# Editing a minibinder against a 2Fe-2S domain protein

The target was a bacterial 2Fe-2S iron-sulfur cluster binding domain-containing protein.

Target sequence: MERITVTFLQENGEERVLKDVETGLTLMEVGRDNGVEGIVADCGGCCDCGTCHVLVDEEWRGIVGPPNDIEASTLDLMVPTFEEGASRLSCQVELRPELDGLKVKVSTEF

Starting minibinder sequence: PSYIERVLADPANRRFALQAIYVARRLRRRGSSPRRALRIMYRRLGASPERRRFHRELVREIFYQ

Predicted structure:
């Protein structure tokens, strides 16, 4: 099981660098389990509420990939801070070895 | 101040209130009926008694202009 590093930039300006993160978990699960501020996930990760919203750093957007139609619909309806190209719901981003060093900004303070 | 304004002024509810306003406006723009909008808001934003009241007040203000 490969382990990776993931960085969350919190809305208060503080970075949370999470080392030795297990692949196969979602970005939301990792953030929430490690106390990252702002990962609320009211719906428990079912892609419904938008409270796990993150902005993917520009250099990681191609690797993470775009949202599917269901996630995009939720982003459009539920997320006032939506940014085309950058926005993903962290519950829909599965952590893979290719994402080692992934950097996202938490964006749930609308 | 209005009920909506009072909820927005409470820091504990501000994120919820702003999200709910955004959602209600988008549902109106998409042509949802007031009744359908309420069902969606209850499901996506929560349906506690306080939240149901807030959703109803938003729909009243946003859909009946």
């Amino acid at each position: 099981m490969e382990r990776i590093t993931v960085t969350f930039l919190q809305e208060n300006g503080e970075e949370r660098v999470l080392k030795d993160v297990e692949t196969g978990l979602t970005l939301m699960e990792v953030g929430r389990d490690n106390g990252v501020e702002g990962i609320v996930a009211d719906c428990g990760g079912c892609c419904d509420c938008g409270t796990c919203h993150v902005l993917v750093d520009e250099e990681w957007r191609g690797i993470v990939g775009p949202p599917n139609d269901i996630e995009a619909s939720t982003l459009d309806l539920m997320v006032p801070t939506f940014e085309e190209g950058a926005s993903r719901l962290s519950c829909q981003v599965e952590l893979r070895p290719e994402l080692d060093g992934l950097k996202v900004k938490v964006s749930t303070e609308f | 101040p209005s009920y909506i304004e009072r909820v927005l002024a409470d820091p504990a509810n501000r994120r919820f209130a702003l999200q709910a306003i955004y959602v209600a406006r988008r549902l109106r723009r998409r042509g949802s009926s007031p009744r359908r909008a309420l069902r969606i808001m209850y499901r996506r934003l929560g349906a506690s008694p306080e939240r149901r009241r807030f959703h109803r007040e938003l729909v009243r203000e946003i859909f009946y202009q």

All structures and effects on binding were predicted by computation, and none was measured.

## Design 1: p.Arg26Lys

Put simply, p.Arg26Lys was predicted to make the binder stick more tightly than the starting design. On the binder's second helix, Arg26 had formed a salt bridge with target Asp76, hydrogen-bonded to its backbone, and rested against both Asp76 and Leu77. Lysine kept all of this except the packing against Asp76. The contacts left the gain unexplained, though a slimmer cation may have fitted this acidic spot more easily. This design became the baseline.

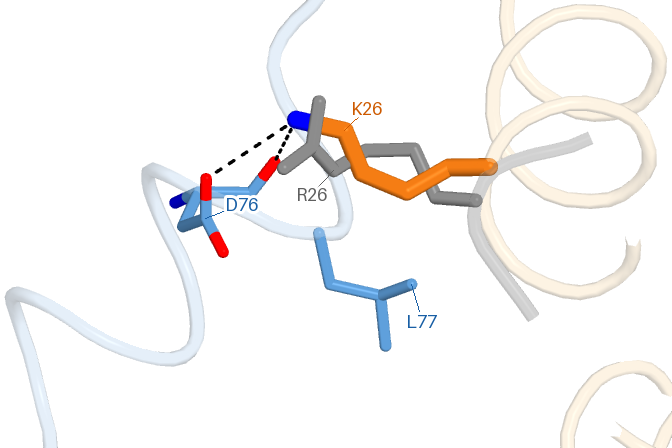
The p.Arg26Lys edit, with the old side chain in gray, the new one in orange, and target Asp76 and Leu77 in blue. Only one of the repeated predictions is pictured each time, with dashes for its possible hydrogen bonds; some don't hold up in repeat predictions, and the text doesn't count them.

## Design 2: p.Tyr22Phe

When p.Tyr22Phe was applied, predicted binding went up. Binder Tyr22, also on the second helix, had lain against target Leu77, Met78, Val79 and Pro80 while hydrogen-bonding to the backbone of Asp76. Phenylalanine lost that bond but covered the same nonpolar stretch. The ring appeared to be what mattered, and the hydroxyl's bond may not have repaid the cost of removing it from water. The edit was carried forward.

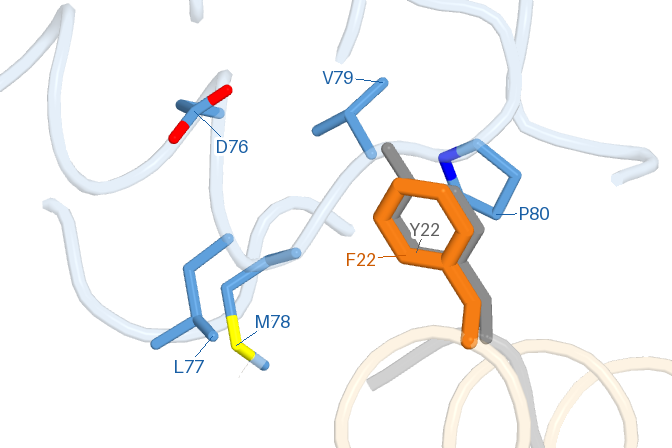
The p.Tyr22Phe edit beside target Asp76, Leu77, Met78, Val79 and Pro80.

## Design 3: p.Leu18Thr

The p.Leu18Thr variant was modelled as associating more readily than the baseline. At this second-helix position, leucine and threonine both leaned on target Phe110, and after the edit nearby binder Gln19 gained packing against target Met78. Leucine's forked end may have been an awkward fit beside the aromatic ring, although the contacts did not establish a cause. Thr18 joined Lys26 and Phe22 in the baseline.

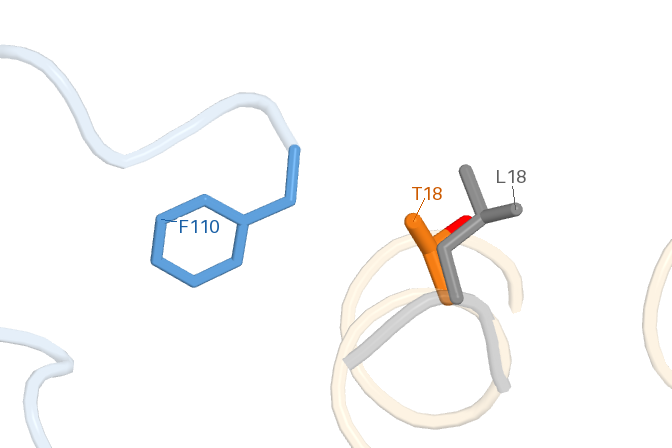
The p.Leu18Thr edit beside target Phe110.

## Design 4: p.Arg51Trp

Once the binder underwent p.Arg51Trp, its complex with the target was expected to form less readily. Arg51, on the binder's fourth helix, had only grazed target Asp42, and tryptophan found no lasting partner on the target. Losing a positive charge near an acidic surface may have contributed, as may exposing a large ring, but so faint a contact offered little evidence. Arg51 was retained.

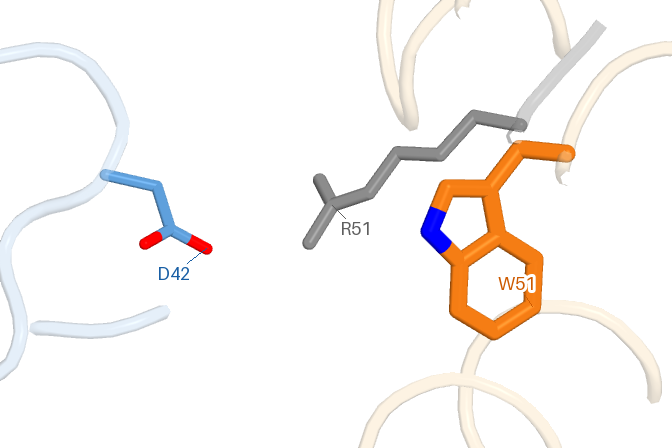
The p.Arg51Trp edit near target Asp42.

## Design 5: p.Arg15Met

In short, p.Arg15Met loosened the binder's predicted hold on the target. From the second helix, binder Arg15 had touched target Val40 and Phe110 and hydrogen-bonded to the backbone of Thr108. Methionine spread across Val40, Thr51, Thr108 and Phe110 but made no hydrogen bond. Broader nonpolar contact apparently could not make up for leaving the target's backbone without a polar partner. The baseline stayed as it was.

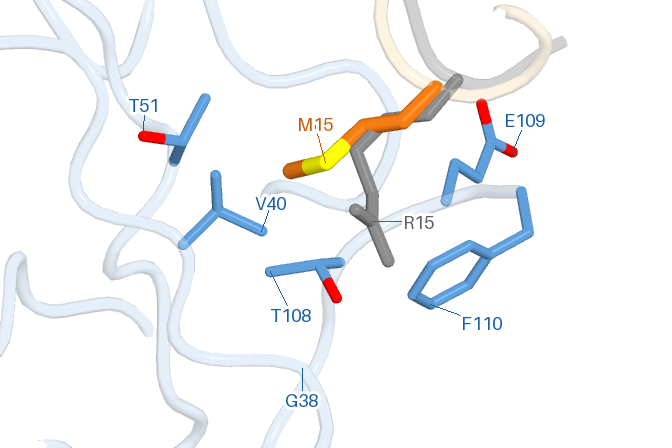
The p.Arg15Met edit among target Val40, Thr51, Thr108 and Phe110.

## Design 6: p.Lys26Tyr

With p.Lys26Tyr applied, computed binding fell sharply. Binder Lys26 had engaged both the carboxylate and the backbone of target Asp76 while lying against Leu77. The tyrosine variant could not be placed reliably on the target, so its contacts were unknown. A bulky, neutral ring could not have preserved the salt bridge, which was a plausible reason for the loss. Lys26 stayed.

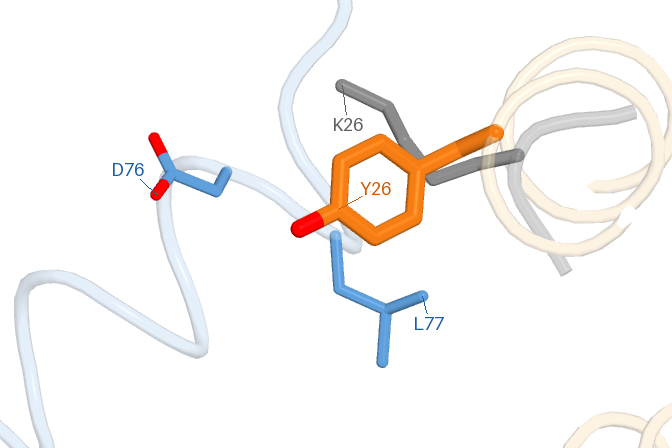
The p.Lys26Tyr edit with target Asp76 and Leu77.

## Design 7: p.Arg30Asp

The p.Arg30Asp variant was predicted to associate far less readily than the baseline. Binder Arg30, a helical turn beyond Lys26, had formed its own salt bridge with target Asp76. Aspartate made no stable contact, and elsewhere binder Lys26 lost its bond to the Asp76 backbone while binder Arg15 parted from target Val40. Turning attraction into repulsion probably unsettled the interface well beyond the edited site. The edit was discarded.

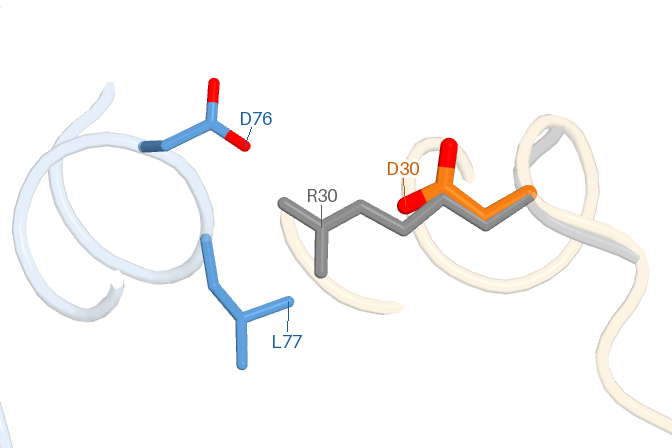
The p.Arg30Asp edit near target Asp76 and Leu77.

## Design 8: p.Thr18Asp

After p.Thr18Asp, the modelled complex formed less readily. Aspartate still lay against target Phe110, as the binder's threonine had, so the contacts alone did not distinguish them. A carboxylate was probably a poorer neighbor for an aromatic ring, and its negative charge may also have been unwelcome on this acidic target. The baseline kept Thr18.

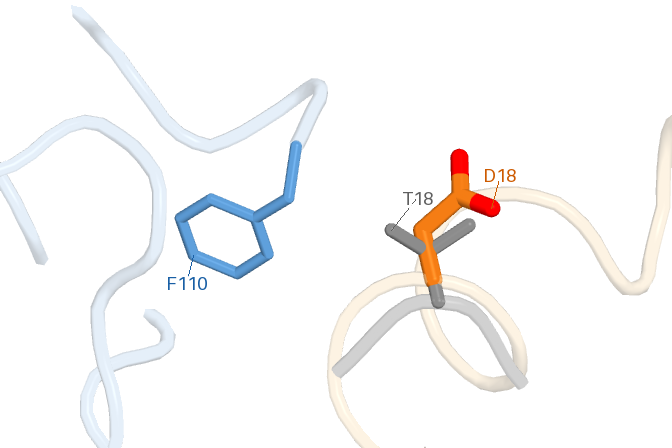
The p.Thr18Asp edit beside target Phe110.

## Design 9: p.Arg15Val

Put plainly, p.Arg15Val was expected to make the binder stick less tightly. Valine preserved the arginine's contact with target Phe110 but lost both the packing against Val40 and the hydrogen bond to the Thr108 backbone. As with methionine, a likely weakness was the lack of a polar group to offer the target's main chain. The edit was not adopted.

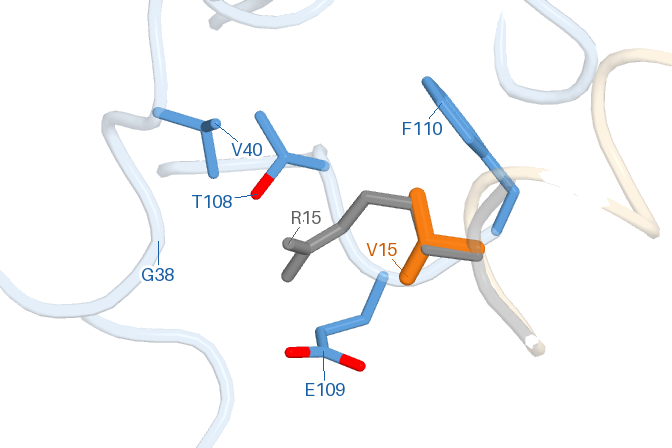
The p.Arg15Val edit with target Val40, Thr108 and Phe110.

## Design 10: p.Arg44Leu

When p.Arg44Leu was introduced, predicted binding dropped steeply. Arg44, on the binder's third helix, had formed a salt bridge with target Asp48, hydrogen-bonded to that residue's backbone and to Thr74, and nestled against Asp48 and Met78. Leucine retained only the packing, and binder Arg15 also lost touch with target Val40. This suggested that the value of Arg44 lay largely in its guanidinium group, which could pair with a charge and donate hydrogen bonds in several directions. Arg44 was kept.

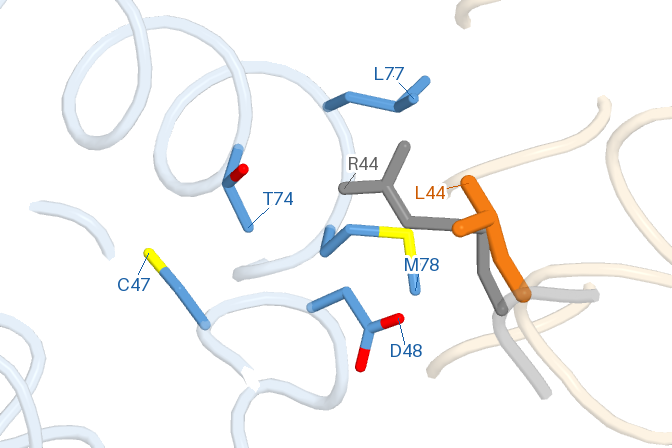
The p.Arg44Leu edit among target Asp48, Thr74 and Met78.

## Design 11: p.Arg44Gln

The p.Arg44Gln variant was computed to associate much less readily than the baseline. Glutamine held on to the hydrogen bond with the backbone of target Asp48 and the contact with Met78. It gave up the salt bridge and packing with Asp48, along with the bond to Thr74. Polarity alone therefore seemed insufficient without arginine's charge and reach. The baseline was unchanged.

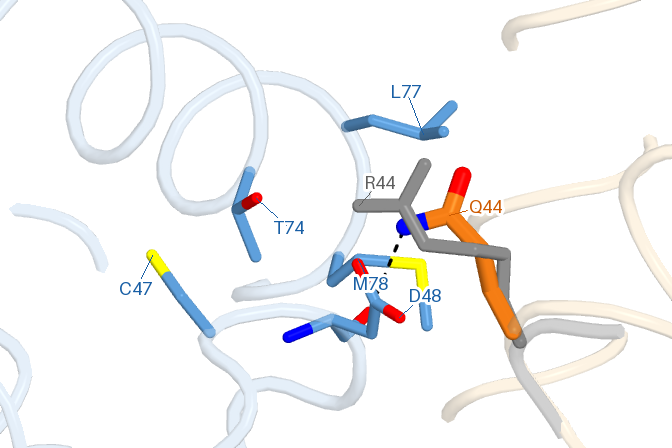
The p.Arg44Gln edit among target Asp48, Thr74 and Met78.

## Design 12: p.Gln19His

Once the binder carried p.Gln19His, its complex was predicted to form far less readily. Gln19, on the binder's second helix, had linked the backbones of target Cys49 and Met78 through hydrogen bonds while resting against Met78 and Phe110. Histidine kept everything but the bond to Cys49.

Around it, binder Arg15 lost contact with target Phe110 and binder Phe22 with target Leu77, although binder Arg30 now reached Leu77. The rigid imidazole probably could not span the site as the flexible amide had, and may have displaced its neighbors. Gln19 remained in the baseline.

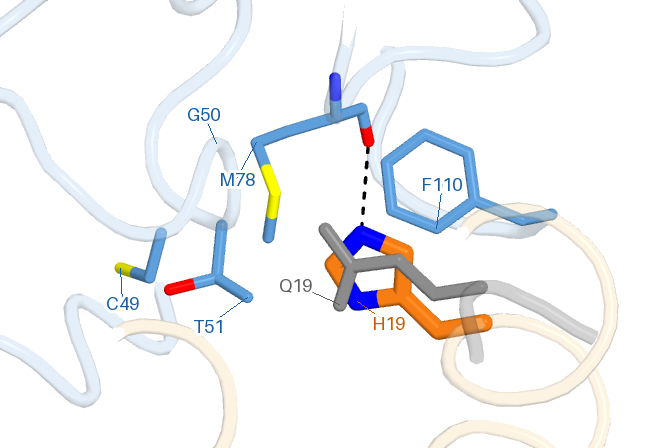
The p.Gln19His edit with target Cys49, Met78 and Phe110.

## Design 13: p.Thr18Met

In brief, p.Thr18Met left the binder's predicted grip about as it was. Methionine lay against target Phe110 just as threonine had, while binder Gln19 lost its packing against target Met78 at no evident cost. Neither that packing nor a small polar residue at position 18 therefore seemed essential. A flexible, unbranched chain may have adapted to the ring more easily than the original leucine. With no clear gain, Thr18 stayed.

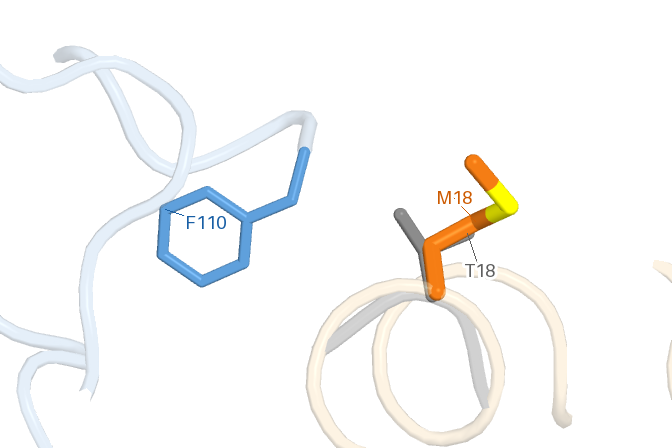
The p.Thr18Met edit beside target Phe110.

## Design 14: p.Arg15Phe

With p.Arg15Phe in place, modelled binding went down by a wide margin. Phenylalanine pressed against target Thr51, Thr108 and Phe110, but the arginine's contact with Val40 and its bond to the Thr108 backbone were gone. Like methionine and valine, it had no side-chain donor to offer, and its rigid bulk may have added to the penalty. The edit was set aside.

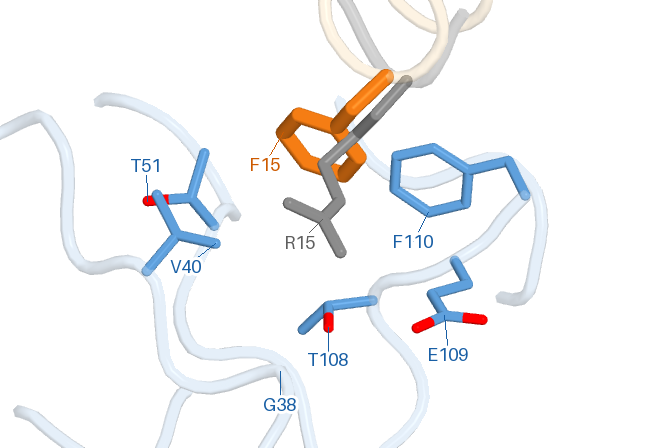
The p.Arg15Phe edit among target Val40, Thr51, Thr108 and Phe110.

## Design 15: p.Arg15Ser

The p.Arg15Ser variant was expected to associate more readily than the baseline. Serine surrendered the arginine's packing against target Val40 and Phe110 and its bond to Thr108, and instead hydrogen-bonded to the backbone of Phe110. Set beside the nonpolar replacements, this suggested that a bond to the target's main chain mattered more here than charge or bulk. A short side chain may also have made that bond with less loss of freedom than arginine. Ser15 entered the baseline.

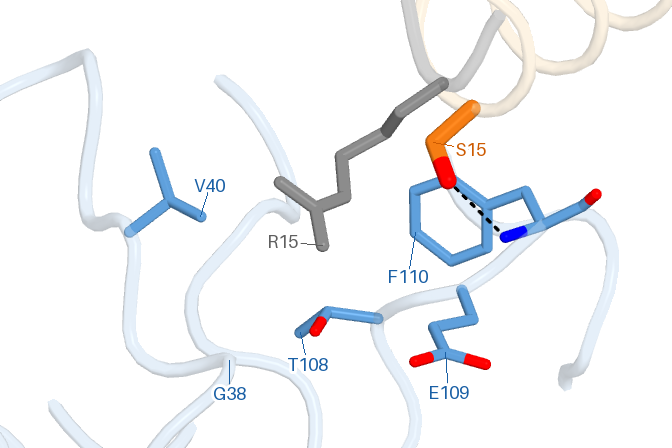
The p.Arg15Ser edit with target Val40, Thr108 and Phe110.

## Design 16: p.Ala47Asn

After the binder underwent p.Ala47Asn, its complex was computed to form about as readily as before. Position 47 sat in a binder loop, where neither alanine nor asparagine engaged the target consistently. The added amide presumably met only solvent. The baseline kept Ala47.

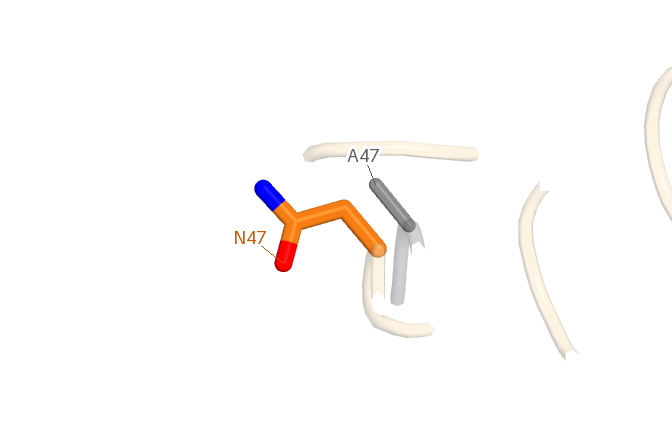
The p.Ala47Asn edit, with no target residue close enough to be drawn.

## Design 17: p.Arg44Ile

Put simply, p.Arg44Ile was predicted to make the binder stick far less tightly. Binder Arg44 had tied together target Asp48, Thr74 and Met78, whereas the isoleucine variant yielded no trustworthy bound arrangement from which to read contacts. As with leucine and glutamine, losing the long, charged side chain was the likely cause. Arg44 was again retained.

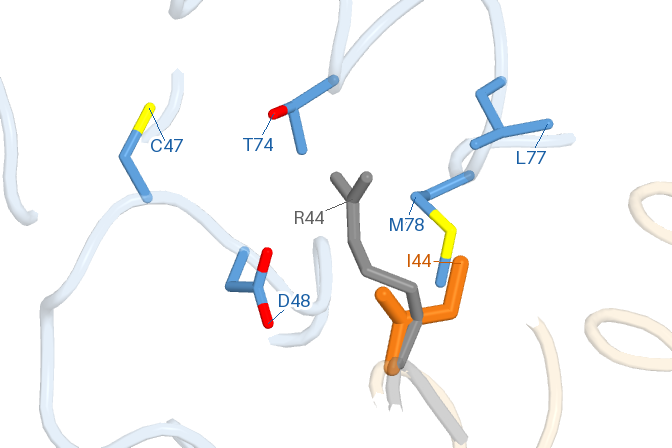
The p.Arg44Ile variant laid onto the earlier design's pose, with target Asp48, Thr74 and Met78.

## Design 18: p.Glu61Arg

When p.Glu61Arg was applied, predicted binding stayed roughly flat. Neither glutamate nor arginine at this site on the binder's fourth helix made a persistent contact with the target. Extra positive charge seemed to bring little without an acidic partner within reach. The edit was not carried forward.

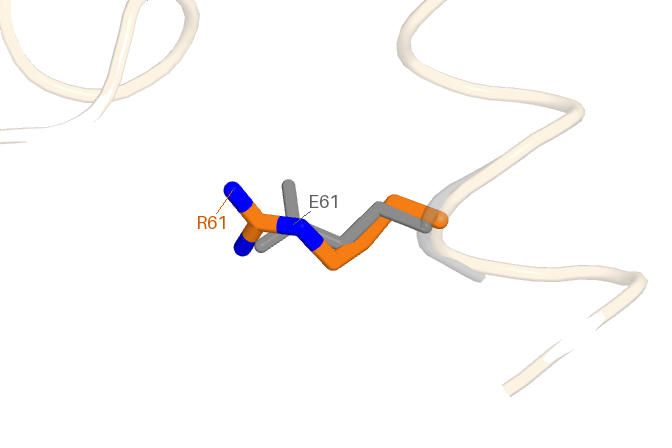
The p.Glu61Arg edit, with no target residue near enough to be shown.

## The resulting design: p.Arg15Ser + p.Leu18Thr + p.Tyr22Phe + p.Arg26Lys

The best design overall was Design 15, which combined these edits, all on the second helix. Its predicted binding was far better than that of the starting minibinder, and its interface was modelled with confidence.

Final sequence: PSYIERVLADPANRSFATQAIFVARKLRRRGSSPRRALRIMYRRLGASPERRRFHRELVREIFYQ

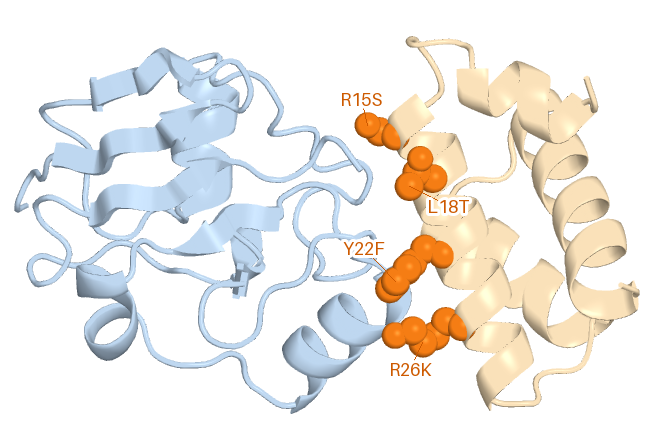
The whole final complex, with the target in pale blue, the binder in pale orange, and the side chains that differ from the start as orange spheres.

## What the predictions favored against this target

The predictions favored positive charges placed directly against the target's acidic residues. Binder Arg44 served target Asp48 and Thr74, and every neutral replacement tried was very costly. Target Asp76 was best met by Lys26 and Arg30 together, while tyrosine at binder position 26 or aspartate at 30 brought large predicted losses. Binder Arg43 also paired with target Asp48, though it was never varied.

The target's nonpolar stretch from Leu77 to Pro80 was better matched by phenylalanine than by tyrosine at binder position 22. Binder Val23, Leu27 and Leu45 added hydrophobic packing around target Leu77 and Met78, but their contributions were not tested.

Where the target offered its backbone, the predictions favored polar side chains of suitable reach: binder Gln19 to link target Cys49 and Met78, and binder Ser15 to meet target Phe110. Binder position 18 accepted threonine or methionine beside Phe110, and in the final complex Thr18 also hydrogen-bonded to that residue's backbone.

The predictions argued against nonpolar residues at binder position 15, especially phenylalanine, and against histidine at 19, aspartate or leucine at 18, and tryptophan at 51. The edits at positions 47 and 61, away from the interface, made little difference. Overall, the modelled gains came from trimming side chains at the interface while preserving its salt bridges and its hydrogen-bonded link through Gln19.